Engineer: The target is dUTP diphosphatase: MEPLKIKIKKTHDQARLPLITQGNACFDFYALEDTEIRSMHKGPATLVRTGLAFEIPEGYHMKLFMRSSYGAKKKIFLANCVGIIDSSYRGEVRGIFKAATGRDSTKWIRAGERFMQGLIERNIPVEFEEADKLSQTDRGEGGFGSTGE

The starting nanobody, numbered sequentially along its chain, is: QVQLQESGGGLVQAGGSLRLSCAASGGTFRNLDMAWFRQAPGKAREFAAGISSFGETIDYEDSVKGRFTISRDNAKNTMYLQMNSLKPEDTAVYYCAAIDAFAMKSLRPEENYNYWGKGTQVTVSS

Predicted complex (target, then binder):
Amino acid sequence: MEPLKIKIKKTHDQARLPLITQGNACFDFYALEDTEIRSMHKGPATLVRTGLAFEIPEGYHMKLFMRSSYGAKKKIFLANCVGIIDSSYRGEVRGIFKAATGRDSTKWIRAGERFMQGLIERNIPVEFEEADKLSQTDRGEGGFGSTGE
Amino acid sequence: QVQLQESGGGLVQAGGSLRLSCAASGGTFRNLDMAWFRQAPGKAREFAAGISSFGETIDYEDSVKGRFTISRDNAKNTMYLQMNSLKPEDTAVYYCAAIDAFAMKSLRPEENYNYWGKGTQVTVSS
Repeated sequence: MEPLKIKIKKTHDQARLPLITQGNACFDFYALEDTEIRSMHKGPATLVRTGLAFEIPEGYHMKLFMRSSYGAKKKIFLANCVGIIDSSYRGEVRGIFKAATGRDSTKWIRAGERFMQGLIERNIPVEFEEADKLSQTDRGEGGFGSTGE
Repeated sequence: QVQLQESGGGLVQAGGSLRLSCAASGGTFRNLDMAWFRQAPGKAREFAAGISSFGETIDYEDSVKGRFTISRDNAKNTMYLQMNSLKPEDTAVYYCAAIDAFAMKSLRPEENYNYWGKGTQVTVSS
């Protein structure tokens, strides 16, 4: 199986290419610069730069995730939960972070820190057909939990 | 709510120069990707120049490349378009546009932009 070839451009001299570890589903991004992460109680999210732009092939996209330790240990989270980078985007990939801290607490992502991870996926083309009825299943319209959930 | 205000338009002779400004308020300027669009009389609005939130990506429409320079001053919450070697074909209403950089959308498509100024007229006489 040949790897998918993706061109990467550094938008800043200090940018580092993502870390690819054999066997891992995601590659890891390095932070370009020291960035203070704003508390979720203070204005908009903080952008964390990678200094990298990608040429993602048509028919694919990149998903961005926070690292598992950030939520559990650092109280830092990706504010959009999952980032989506479309194949036409040629700008810098950036992480969108908030800190789950009090208004005066300081959290940081340091230059060279692995702060975000990504993976490449194929697009699934979709076409929507409006219908008056849907087929029935064992769950039907019941969904998750009846009254309690 | 981001609000954008253009200034610096006017009448200029062919070969002359103008500098447009776009002041932004009501948001965090450094979190905006921004662009200038222009609309000539009777024509569709078209991309002229764009600049990403950190200035790391700059793009120009081919007909203005080398003559126009886009820049931004994040301390002043202002984007600029320096227009040199102006031609009658540059006559248009120039619009400032912005989108939250969080969207990570390309700079060229008009449909990517959520915030728009009211425009400023640039007229280049022959």

Analyst: All structures and binding changes here are computed predictions, not measurements.

Engineer: The first trial changes the binder's phenylalanine 54 to serine and phenylalanine 102 to asparagine. Is predicted binding lost?

Analyst: Yes, predicted binding declines. The edits swap aromatic rings in CDR2 and CDR3 for small polar groups. Neither design has a reliable pose, so contacts can't explain the decline, and neither edit can be singled out.

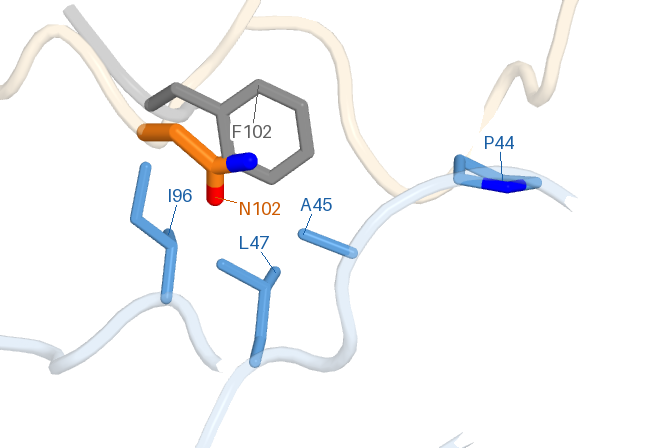
Phenylalanine 102 to asparagine, with the old side chain gray, the new one orange, and target Pro44, Ala45, Leu47 and Ile96 blue. Each close-up shows one of several predicted models, with close polar atoms joined by dashes; a bond that most other predictions lack is treated as absent in the text.

Engineer: If we change serine 53 to asparagine and serine 106 to leucine, should we expect the binder to improve?

Analyst: No, expect a decline. CDR2 gains a larger polar group and CDR3 a hydrophobic one, but the binder's placement remains uncertain, and so does the cause.

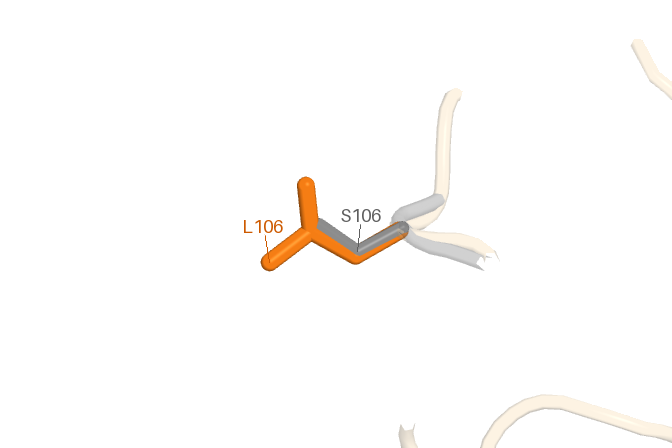
Serine 106 to leucine, with the old binder laid onto the new pose and no target residue close enough to draw.

Engineer: Would phenylalanine 54 to isoleucine disrupt binding?

Analyst: Yes, predicted binding is weaker. This CDR2 position stays hydrophobic, so the ring's shape or size may matter, though there is no dependable pose to check that against.

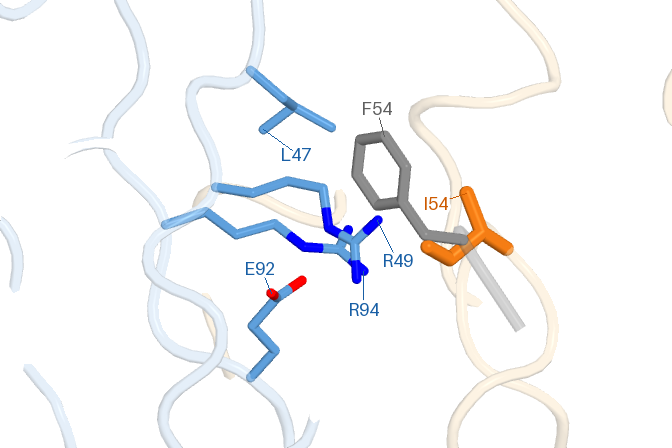
Phenylalanine 54 to isoleucine, with target Leu47, Arg49, Glu92 and Arg94.

Engineer: Is phenylalanine 102 to valine an improvement?

Analyst: No, predicted binding is about the same. A small branched side chain replaces the CDR3 ring, and the binder still has no settled position. The starting design remains the parent sequence.

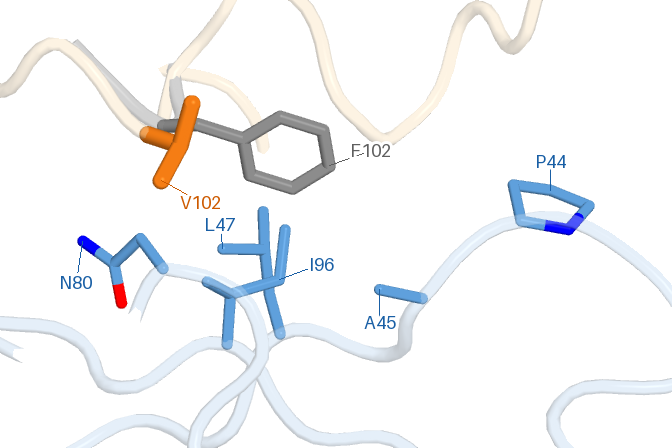
Phenylalanine 102 to valine, with target Pro44, Ala45, Leu47, Asn80 and Ile96.

Engineer: Serine 106 to proline: keep or toss?

Analyst: Keep; predicted binding improves, and this becomes the parent sequence. A credible pose now emerges, with Pro106 in CDR3 resting against target Ser88 and Tyr89. Proline restricts the backbone and offers a nonpolar ring that suits an aromatic neighbour, so it may both shape the loop and supply a contact.

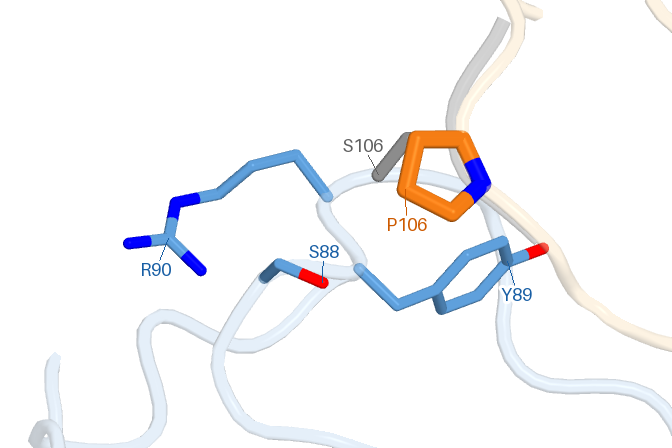
Serine 106 to proline, with target Ser88, Tyr89 and Arg90.

Engineer: After lysine 105 to proline, does binding go down?

Analyst: Yes, it goes down sharply in the prediction. Lys105 in CDR3 forms a salt bridge with target Asp86, and the variant has no reliable pose. Proline removes the positive charge and constrains the backbone, and either could be responsible.

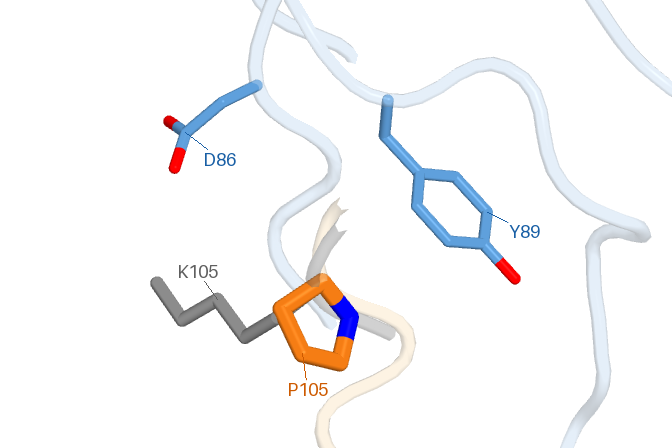
Lysine 105 to proline, laid onto the earlier design's pose, with target Asp86 and Tyr89.

Engineer: Is binding lost with methionine 104 to glutamate?

Analyst: Yes, predicted binding declines steeply. Met104 in CDR3 nestles against target Ile85, Tyr89, Val93 and Arg94, while the variant can't be placed with confidence. Burying a carboxylate in this largely hydrophobic patch is probably costly, even with an arginine nearby.

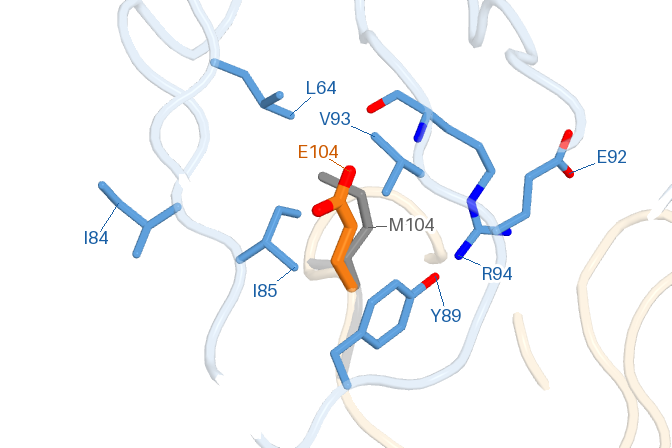
Methionine 104 to glutamate, laid onto the earlier design's pose, with target residues including Ile85, Tyr89, Val93 and Arg94.

Engineer: If we introduce phenylalanine 54 to isoleucine now that Pro106 is present, should we expect an improvement?

Analyst: No, expect a large decline. In this parent sequence, Phe54 lies against target Leu47 and Arg49; with isoleucine, the pose becomes uncertain. A flat ring can cover both a leucine and the face of an arginine, which a branched chain probably does less well. That fits the earlier setbacks at this position.

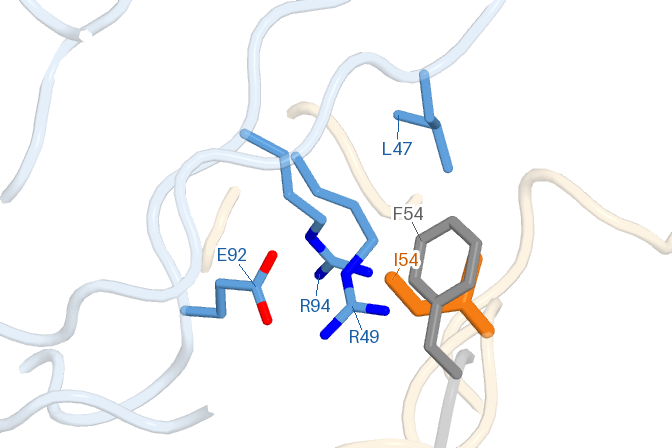
Phenylalanine 54 to isoleucine, with target Leu47, Arg49, Glu92 and Arg94.

Engineer: Would glutamate 56 to aspartate, together with methionine 104 to phenylalanine, disrupt binding?

Analyst: Yes, modelled binding is badly disrupted, and no dependable pose remains. Glu56 in CDR2 forms a salt bridge with target Arg94 while lying against the like-charged target Glu92. Aspartate may be too short for that bridge, or a rigid phenylalanine may not fit where flexible Met104 does. The trial can't separate the two.

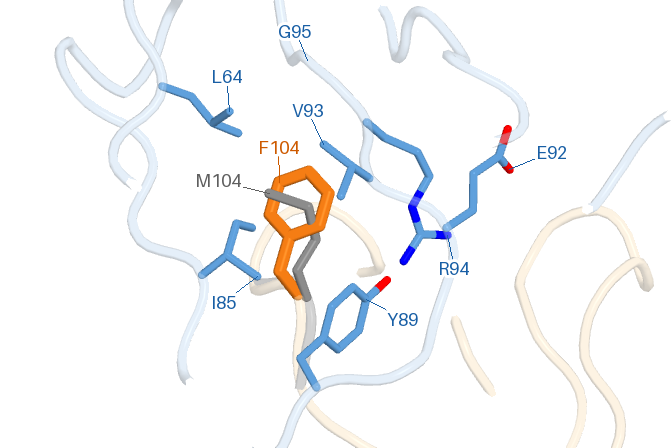
Methionine 104 to phenylalanine, laid onto the earlier design's pose, with target residues including Leu64, Ile85, Tyr89, Val93 and Arg94.

Engineer: Does alanine 103 to lysine represent an improvement?

Analyst: Yes, a large predicted improvement, and it joins Pro106 in the parent sequence. Ala103 in CDR3 has no consistent target contact, and lysine only grazes target Ile84. Next door, the binder's Phe102 gains a contact with target Asn80. The lysine's own contact doesn't explain so large a gain; it may act by changing how the loop sits.

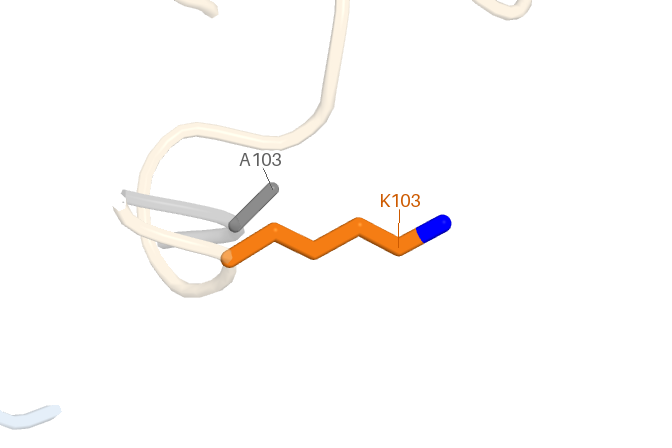
Alanine 103 to lysine, with no target residue close enough to draw.

Engineer: Arginine 30 to serine: keep or toss?

Analyst: Toss; predicted binding worsens. Arg30 in CDR1 sits near target Arg38, another positive charge. Serine removes that pairing and brushes target Leu47. Relieving a repulsion would ordinarily help, so the contacts don't account for this result.

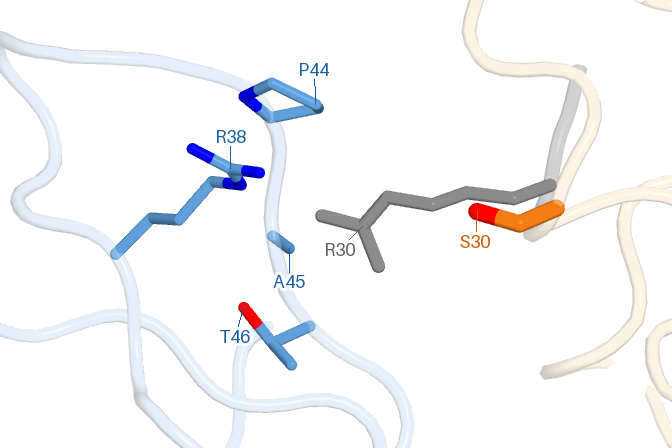
Arginine 30 to serine, with target Arg38, Pro44, Ala45 and Thr46.

Engineer: Does binding go down after phenylalanine 102 to leucine?

Analyst: Yes, predicted binding goes far down. Phe102 presses against target Asn80 and Ile96, and with leucine the binder has no clear placement. Hydrophobicity alone seems insufficient, and the broad ring may be needed. Valine's neutral result comes from a parent sequence without a reliable pose, where there may be little to lose.

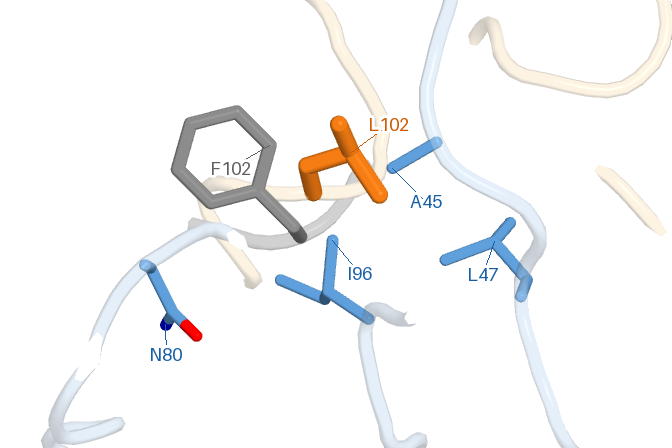
Phenylalanine 102 to leucine, with target Ala45, Leu47, Asn80 and Ile96.

Engineer: Is binding lost with serine 53 to histidine and proline 106 to lysine?

Analyst: Yes, predicted binding falls heavily, and the pose is no longer trustworthy. In the parent sequence, Ser53 hydrogen-bonds to target Arg94, and Pro106 meets target Ser88 and Tyr89. Losing proline is a plausible cause, given its earlier benefit, but the bulkier histidine could also crowd the interface.

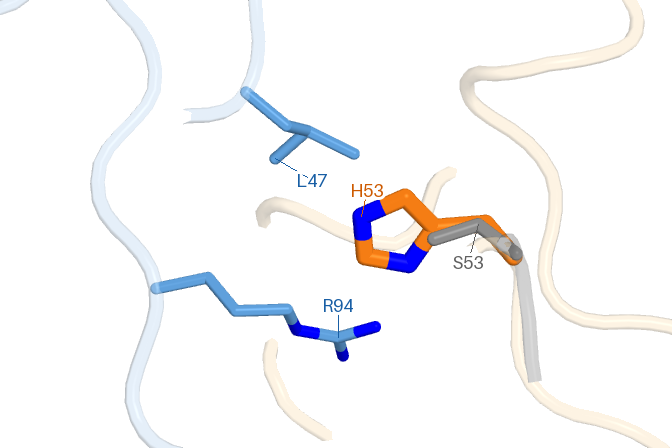
Serine 53 to histidine, laid onto the earlier design's pose, with target Leu47 and Arg94.

Engineer: If we introduce phenylalanine 102 to aspartate, should we expect the binder to improve?

Analyst: No, expect a severe decline. The ring that covers target Asn80 and Ile96 gives way to a short, charged group, and the pose becomes unreliable. Aspartate probably suits the isoleucine poorly, though leucine's result suggests that losing the ring is damaging enough.

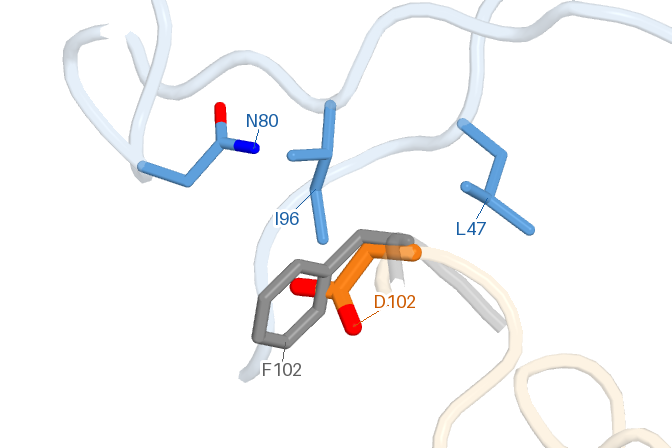
Phenylalanine 102 to aspartate, with target Leu47, Asn80 and Ile96.

Engineer: Would serine 53 to valine with phenylalanine 102 to tyrosine disrupt binding?

Analyst: No, the pair enhances predicted binding, and both edits enter the parent sequence. Val53 trades serine's hydrogen bond to target Arg94 for packing against that arginine and target Leu47, plausibly a good use of a small hydrophobic group. Tyr102 keeps an aromatic ring against target Asn80 and Ile96, with no hydrogen bond evident for its hydroxyl. Neither edit appears alone, so neither can take the credit.

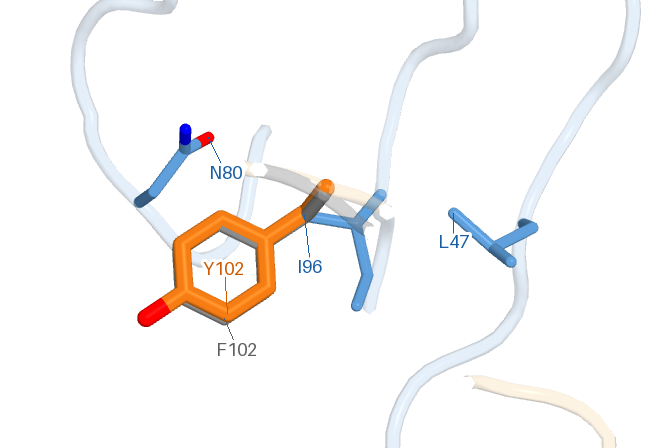
Phenylalanine 102 to tyrosine, with target Leu47, Asn80 and Ile96.

Engineer: Which design comes out best overall?

Analyst: The one carrying serine 53 to valine, phenylalanine 102 to tyrosine, alanine 103 to lysine and serine 106 to proline: QVQLQESGGGLVQAGGSLRLSCAASGGTFRNLDMAWFRQAPGKAREFAAGISVFGETIDYEDSVKGRFTISRDNAKNTMYLQMNSLKPEDTAVYYCAAIDAYKMKPLRPEENYNYWGKGTQVTVSS

Its predicted binding is far better than the starting design's, with moderate confidence in the modelled interface.

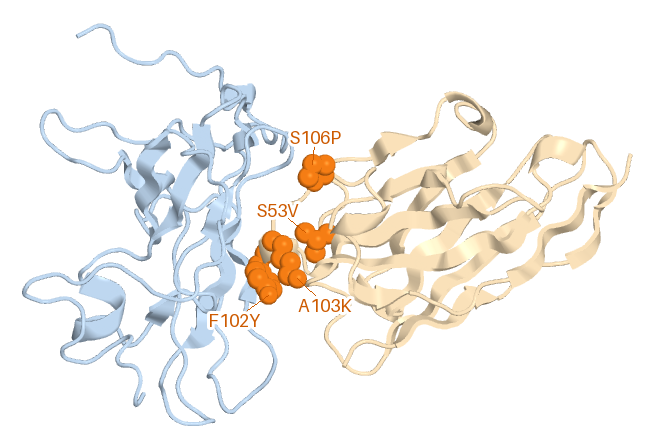
The whole final complex, with the target pale blue, the binder pale orange and the side chains that differ from the start as orange spheres.

Engineer: What does this target want from a binder?

Analyst: In CDR3, the predictions favor an aromatic ring at 102 against target Asn80 and Ile96, and methionine at 104 on the patch around target Ile85, Tyr89 and Val93. They also favor Lys105 paired with target Asp86, and Pro106 against target Ser88 and Tyr89. Lysine at 103 helps, perhaps indirectly.

In CDR2, they favor Phe54 over target Leu47 and Arg49, with a compact residue at 53, where valine does well alongside Tyr102. Target Arg94 is a hub: it forms salt bridges with the binder's Asp33 and Glu56, hydrogen-bonds to the backbone of Ala101, and touches Val53, Phe54 and Met104. In CDR1, Thr28 rests on target Pro44, and Asn31 hydrogen-bonds to the backbone of target Ala45, though no trial tests either.

The predictions argue against nonaromatic side chains at binder positions 54 and 102, glutamate at 104, proline at 105, and replacing Arg30 with serine merely because a like charge is nearby.